# Antibody variants against a CBS domain-containing protein

The target is a CBS domain-containing protein from Alphaproteobacteria.

Target sequence: MSRDVEFIEAHASAQDAAILMGEIEVGALPVGTAERLDGIVTDRDLLYRVVARGRDPSTVSVKEVASRPVLTCGPEDTLRVAMDLMIANYVRRLPVVDGAGAVVGWLTLADISRHLLVEDAALQSVLQALTEGSEGP

Starting Fv (each chain numbered sequentially; H: marks heavy-chain residues, L: light-chain residues, and target residues have no prefix): VH: EVQLLESGGGLVQPGGSLRLSCAASGFTLSHYVMNWVRQAPGKGLEWVSSIEGSLDSTYYADSVKGRFTISRDNSKNTLYLQMNSLRAEDTAVYYCAGGRGYTGMAVWGQGTTVTVSS VL: DIQMTQSPSSLSASVGDRVTITCRSSQRIRTFLNWYQQKPGKAPKLLIFVALKLQSGVPSRFRGSGSETDFTLTISGLQPEDSATYYCQQQKEYPYTFGGGTKVEIK

In silico complex, binder last:
């Protein structure tokens, strides 16, 4: 689980989000604060909802283009539950939100792969489903 | 301890107005998606309205749009539902309920009864 | 609007039975479906969220499954305190909508 989480504010521009994604080399950013997750914005959101529509990214807010609804997991969730959610929702990462509502990290496909190597048959099936049906948040 | 307490229900004539309040304790309302859900006597649950914490976004069921207004006062940690132009079909128990993001409505009040009758 | 069709509308079962309640949405909602329990005179209580996850404090005999349009709440080993009405609710998009409810009675 990745614990370094960089947020983009809902009122920030799509251009600011794109710049931040490039600076920290990520394809998705949590929208909001560590205490309140408002959404997720992805590079695909920016591509399809800003660039493809010919919109000026400096005038489009992140809240307008962010993916909704937002799927999360808890720190106490089993990897099986997390994998089932990823498969059914076509996502390759989940924000981890604790009982107080704080975003404490990310759970990624890579994290799952490292943890489940000992159960090769189950891991193979899950990885095939995720890579065949993958979509950003 | 997390609690929600509704108040402001009562008997009102058709065309009248009523304001429901929902006082929250043990958590910050603005961090939650807050909802009003109603239940007519002997009937199922019906979502009425939502307010989302950080975006000031409000949403309404078609049956109440234009007549009801959801709002909150963060300084009082209180959710409101202003109900105008009330109709007989608005008669119900009104619950406030909320949760973080898209994790369902984990917290519910006990409800307050609104009766619209001449 | 996304319509939620819940079945059966009522059922009667014995303590220890396995009970299955279904909920079908008119559109694909991925896993954004919640299950609530409501006892007479009480507010609803969240049991399951995102179709699959058990709410804290809910007994493990409750299980949610399904995705997209077909969802199931299963109670394994029915207990007397499970006598209640159960509602599904989609949270994929506004307006949020509930199923019509399933009343579970103990024989």

All structures and changes in binding described here come from prediction, not measurement.

## Variant 1: L:R30G and L:L52F

In the starting design, which is the first reference, L:R30 in CDR-L1 rests against N89, and L:L52 in CDR-L2 against the helical residues D84 and L85. Mutating both has an essentially neutral predicted effect, and the reference stays. The glycine only grazes A88 and N89, the phenylalanine keeps L85 alone, and L:V50 loses L71. These contacts may contribute little, although the two mutations could offset each other.

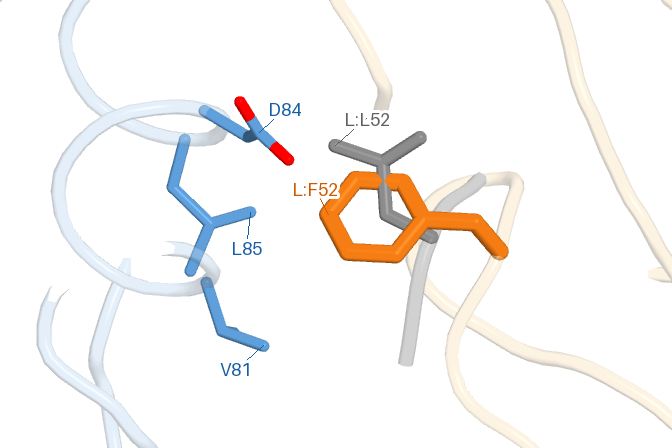
L:L52F beside V81, D84 and L85, with the old side chain in gray, the new one in orange and target residues in blue. Dashes in these pictures mark polar contacts in a single prediction; some don't hold up in repeat predictions, and the text doesn't count them.

## Variant 2: H:H31K and L:R30I

H:H31 in CDR-H1 brushes E35 and R36, while L:R30 lies against N89. The variant is far inferior by the score and has no reliably modelled binding arrangement. Lysine could be repelled by R36, and branched isoleucine could fit poorly beside the polar N89, but neither explanation is isolated.

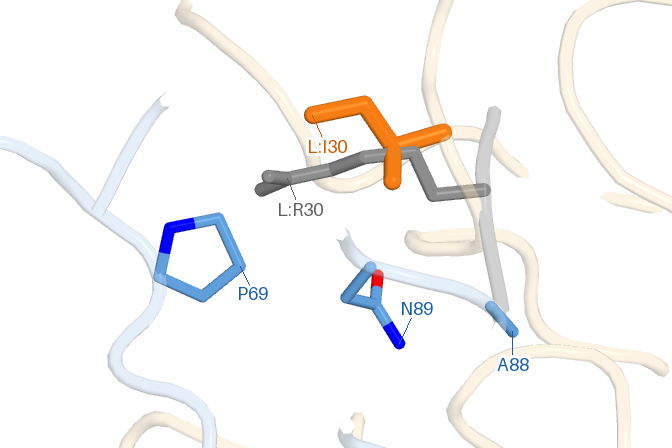
L:R30I with target residues P69, A88 and N89.

## Variant 3: H:R100D

H:R100 in CDR-H3 lies along the loop residues A100 and G101 and hydrogen-bonds to the A100 backbone. The predicted effect of aspartate here is strongly negative, and the antibody can no longer be placed with confidence. Aspartate is much shorter and cannot donate a side-chain hydrogen bond to a backbone carbonyl, so it probably removes an important anchor.

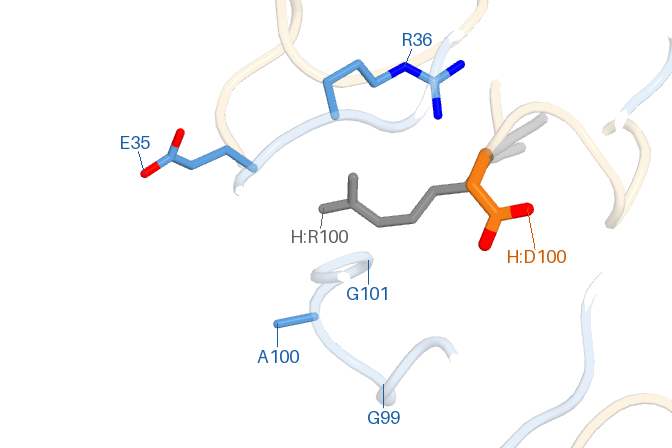
H:R100D with E35, R36, G99, A100 and G101 of the target.

## Variant 4: L:F32W

L:F32 in CDR-L1 covers the nonpolar loop segment P69, V70 and L71. With tryptophan in its place, the design is inferior by the score.

The indole touches the same residues, but CDR-H3 contacts change. H:Y102 trades P69 and its hydrogen bond to R68 for T72 and V97, and H:R100 loses its packing against A100. The larger ring appears to disturb the neighbouring heavy-chain loop.

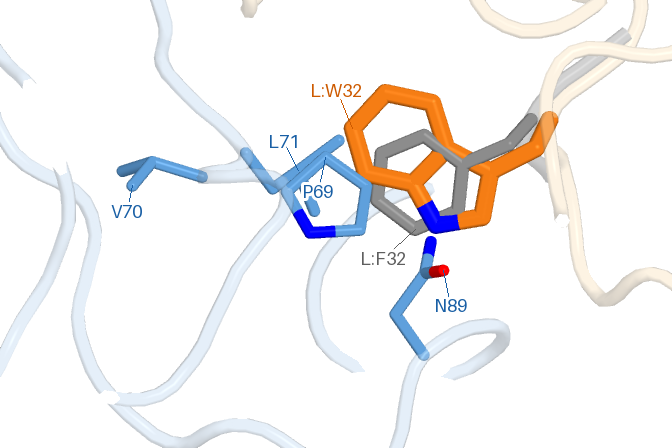
L:F32W with P69, V70, L71 and N89.

## Variant 5: H:T103K and L:K53L

H:T103 in CDR-H3 makes marginal contact with T72. L:K53 in CDR-L2 lies against D77 and V81 and forms a salt bridge with D77. Together, the mutations have a negative predicted effect.

The new lysine finds no stable partner, the leucine contacts L85 instead of D77 and V81, and packing by H:R100 on A100 and L:F32 on V70 disappears. Losing the salt bridge is a plausible cause, though H:T103K may contribute.

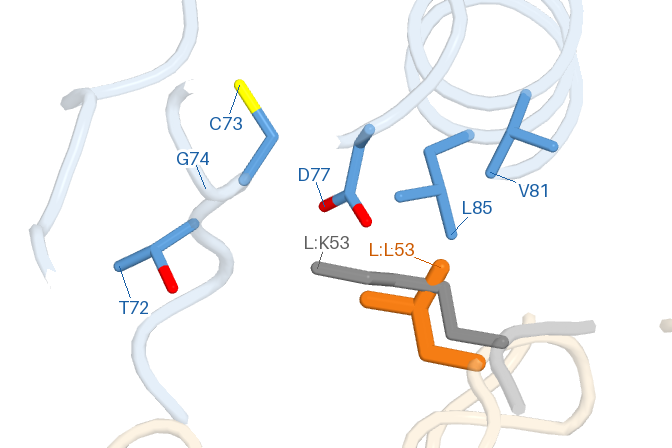
L:K53L with T72, C73, G74, D77, V81 and L85.

## Variant 6: L:R28Q

L:R28 in CDR-L1 only just reaches Y90. The glutamine variant is level with the reference by the score and is not adopted. Its contact with Y90 is equally faint, suggesting that charge matters little at this peripheral position.

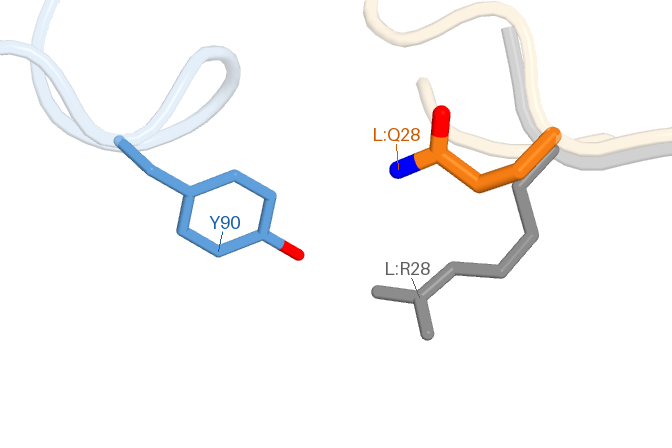
L:R28Q near target residue Y90.

## Variant 7: H:Y59L and L:K53L

H:Y59 in CDR-H2 skims R68, and L:K53 supplies the salt bridge to D77. For this pair the predicted effect is strongly negative, with no dependable model of the complex. Leucine again cannot pair with D77. The larger drop than in variant 5 hints that H:Y59 matters too, though its slight contact does not explain why.

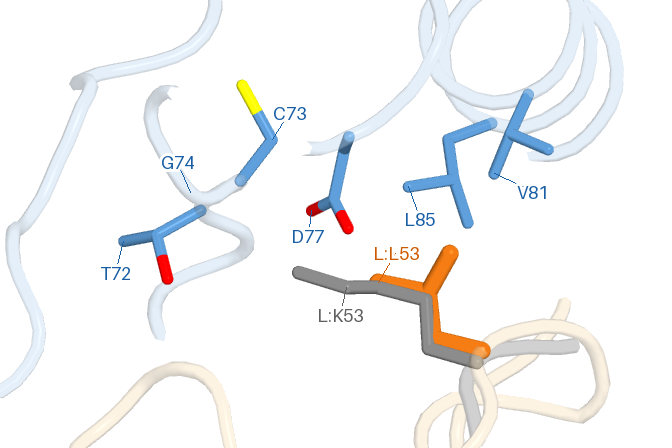
L:K53L with target residues T72, C73, G74, D77, V81 and L85.

## Variant 8: H:Y102D and L:K92F

H:Y102 in CDR-H3 hydrogen-bonds to R68 and rests on P69 and V70, while L:K92 in CDR-L3 contacts P69. The double mutant is superior by the score and becomes the reference.

H:D102 lies along V70, L71 and T72, hydrogen-bonding to both the backbone and side chain of T72, whereas L:F92 only grazes P69. Further hydrogen bonds join L:R30 to N89 and L:K53 to the T72 backbone. A compact carboxylate is well suited to accepting bonds from a backbone amide and a threonine hydroxyl. This may explain the gain, although the mutations are not separated.

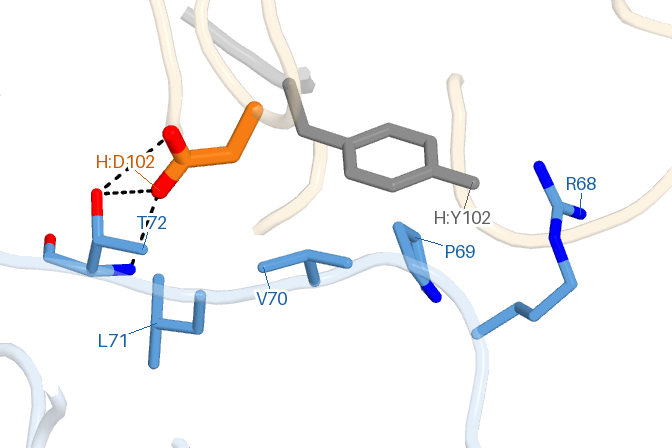
H:Y102D with R68, P69, V70, L71 and T72.

## Variant 9: H:S54D, H:D102Y, L:F32Y and L:Y96L

H:S54 in CDR-H2 hydrogen-bonds to D38, H:D102 engages V70 through T72, and L:F32 covers P69 and L71. L:Y96 in CDR-L3 has no persistent target contact. By the score, the combination is far inferior.

H:D54 forms a salt bridge with R36 in place of the D38 bond, H:Y102 retains only V70, L:Y32 adds R68, and L:L96 remains out of contact. H:S57 loses its hydrogen bond to K63, H:R100 leaves G101, and L:K53 leaves V81. The new salt bridge apparently cannot compensate for the lost bonds, including those to T72.

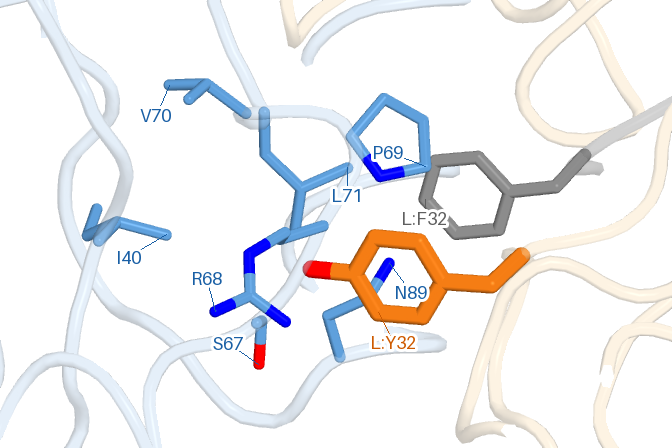
L:F32Y with I40, S67, R68, P69, V70, L71 and N89.

## Variant 10: H:S30F, H:S54I, L:T31S and L:V50A

H:S30 in CDR-H1 brushes R36, and H:S54 bonds to D38. L:T31 in CDR-L1 packs against and hydrogen-bonds to N89, while L:V50 in CDR-L2 touches L71 and L85. Replacing all four has a strongly negative predicted effect and leaves the binding geometry uncertain. Isoleucine lacks a hydroxyl for D38, phenylalanine may crowd R36, and both light-chain mutations remove nonpolar surface. Any of these could be responsible.

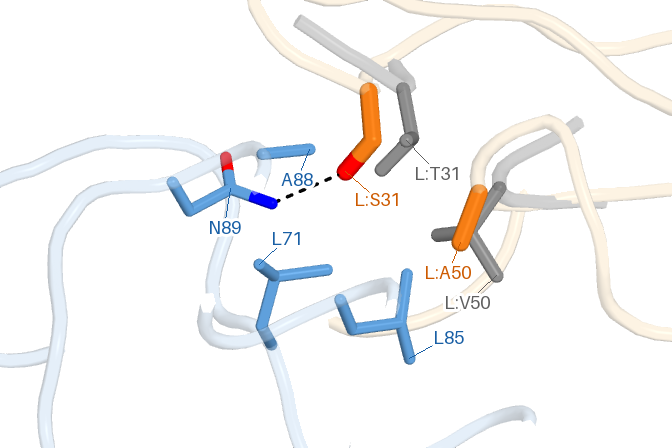
L:T31S and L:V50A with L71, L85, A88 and N89.

## Variant 11: H:S30L, L:T31S, L:F32I and L:L52V

H:S30 sits at the edge of R36, L:T31 bonds to N89, L:F32 covers P69 and L71, and L:L52 meets D84 and L85. This variant proves far inferior by the score, and no convincing complex emerges. Shrinking three light-chain side chains may loosen the packing. It also shares L:T31S and a bulkier residue at H:30 with variant 10, so the cause remains open.

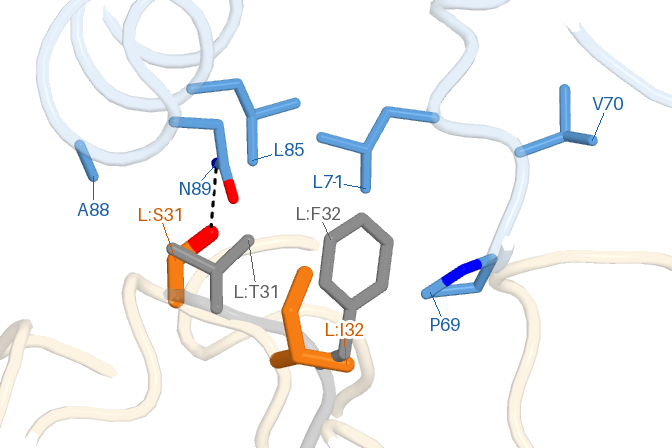
L:F32I and L:T31S with P69, V70, L71, L85, A88 and N89.

## Variant 12: H:S57D

H:S57 in CDR-H2 hydrogen-bonds to the helical residue K63. Aspartate has a positive predicted effect, and this variant becomes the reference.

The hydrogen bond turns into a salt bridge. R36 also gains a salt bridge with H:D56 and hydrogen bonds with the backbones of H:S30 and H:G53, although H:D102 loses V70. Matching the charge of K63 probably helps settle the heavy-chain loops against this basic part of the target.

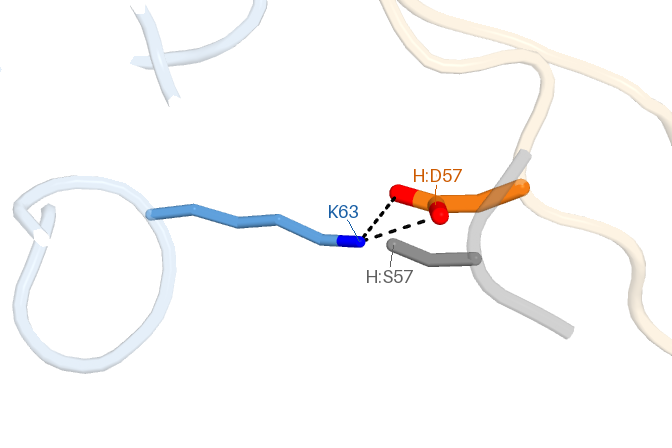
H:S57D beside target residue K63.

## Variant 13: H:G53S

H:G53 in CDR-H2 hydrogen-bonds through its backbone to R36. Adding a serine side chain gives a design that is inferior by the score.

H:S53 scarcely contacts R36, H:S30 loses its backbone bond to that residue, and H:H31 no longer packs against E35 and R36. New packing of H:S54 on D38 and H:D102 on T72 does not make up the difference. Glycine likely provides the space or backbone conformation that accommodates R36.

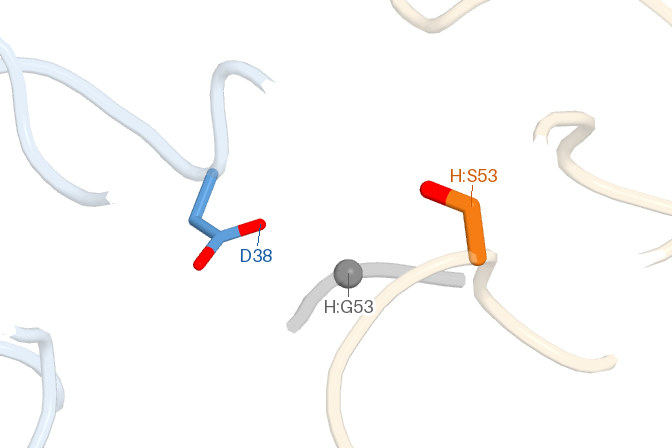
H:G53S near target residue D38.

## Variant 14: H:D102Y and L:T31W

H:D102 touches L71 and hydrogen-bonds to the backbone and side chain of T72. L:T31 rests against L85 and N89 and hydrogen-bonds to the latter. The predicted effect of these aromatic replacements is strongly negative, and no trustworthy placement is found. Tyrosine probably forfeits the T72 bonds, as in variant 9. Because the starting design accommodates that tyrosine, crowding of the helix by tryptophan may add to the loss.

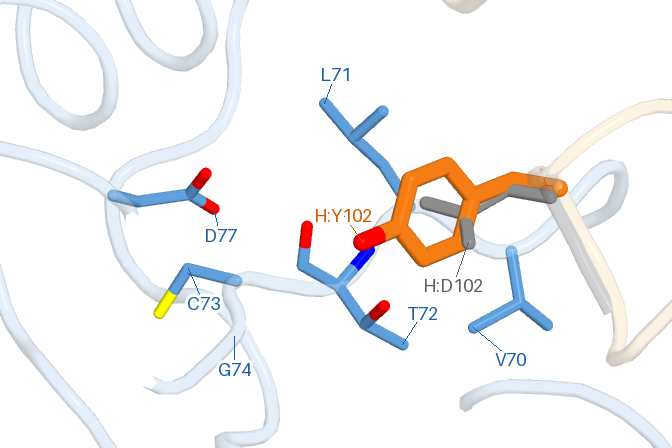
H:D102Y, with the variant superimposed on the earlier design's pose, beside V70, L71, T72, C73, G74 and D77.

## Variant 15: H:G101V, L:L52I, L:Q55A and L:Y94H

L:L52 contacts L85, whereas H:G101 in CDR-H3, L:Q55 in CDR-L2 and L:Y94 in CDR-L3 have no lasting target contacts. The resulting variant is superior by the score, and all four mutations pass into the new reference.

H:V101 now rests on V70, H:D102 adds packing against T72, and L:I52 retains L85. L:A55 and L:H94 remain out of contact. Nonpolar burial between the two valines is the most evident explanation, but no variant tests it alone.

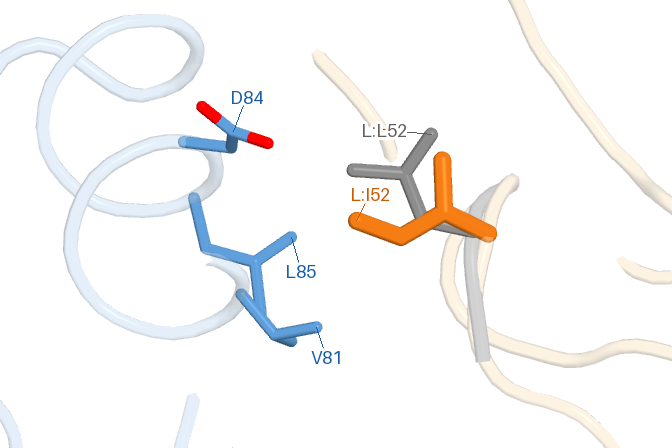
L:L52I with V81, D84 and L85.

## Variant 16: H:Y59F and L:F92L

H:Y59 lightly touches R68, and L:F92 now sits against P69. Here the predicted effect is negative, so the reference is retained. Both new residues keep these contacts, while H:V101 gains L37 and L:F32 loses V70. An aromatic ring may suit the proline better, or the tyrosine hydroxyl may matter, but the contacts do not settle the question.

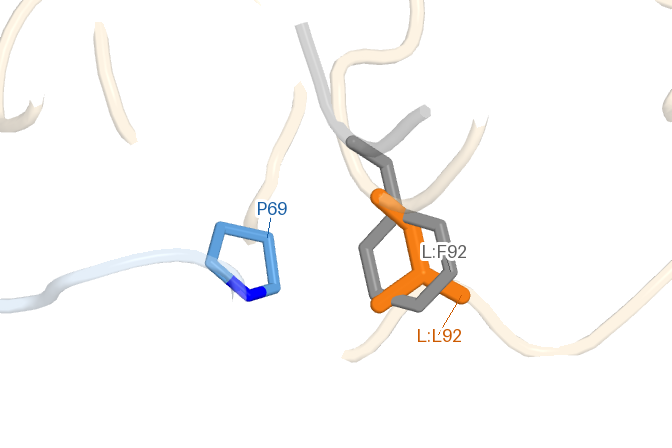
L:F92L beside target residue P69.

## The best design and what the target favors

Variant 15 is the best design overall and is far superior to the start by the score, with a confidently predicted interface. It carries H:S57D, H:G101V, H:Y102D, L:L52I, L:Q55A, L:K92F and L:Y94H.

Final sequence: VH: EVQLLESGGGLVQPGGSLRLSCAASGFTLSHYVMNWVRQAPGKGLEWVSSIEGSLDDTYYADSVKGRFTISRDNSKNTLYLQMNSLRAEDTAVYYCAGGRVDTGMAVWGQGTTVTVSS VL: DIQMTQSPSSLSASVGDRVTITCRSSQRIRTFLNWYQQKPGKAPKLLIFVAIKLASGVPSRFRGSGSETDFTLTISGLQPEDSATYYCQQQFEHPYTFGGGTKVEIK

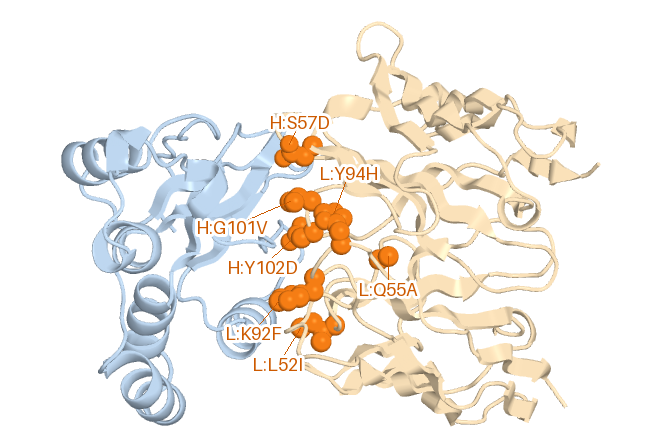
The whole final complex, with the target in pale blue, the binder in pale orange and side chains that differ from the start as orange spheres.

The predictions favor acidic residues at H:56 and H:57 facing R36 and K63, with glycine at H:53 and a hydroxyl at H:54 for D38. In CDR-H3, they favor arginine at H:100 for the A100 backbone, valine at H:101 against V70, and aspartate at H:102 for T72. On the light chain, phenylalanines at L:32 and L:92 cover the P69–L71 segment, aliphatic residues at L:50 and L:52 meet L71 and L85, L:T31 bonds to N89, and L:K53 pairs with D77. The clearest preferences are those at H:53, H:57, H:100 and L:32, each tested alone. The others rest on combined mutations or modelled contacts.

The predictions disfavor reversing the charge at H:100, adding a side chain at H:53, or enlarging L:32 to tryptophan. Less certainly, they argue against removing the lysine at L:53, restoring tyrosine at H:102, or replacing L:T31 or H:Y59.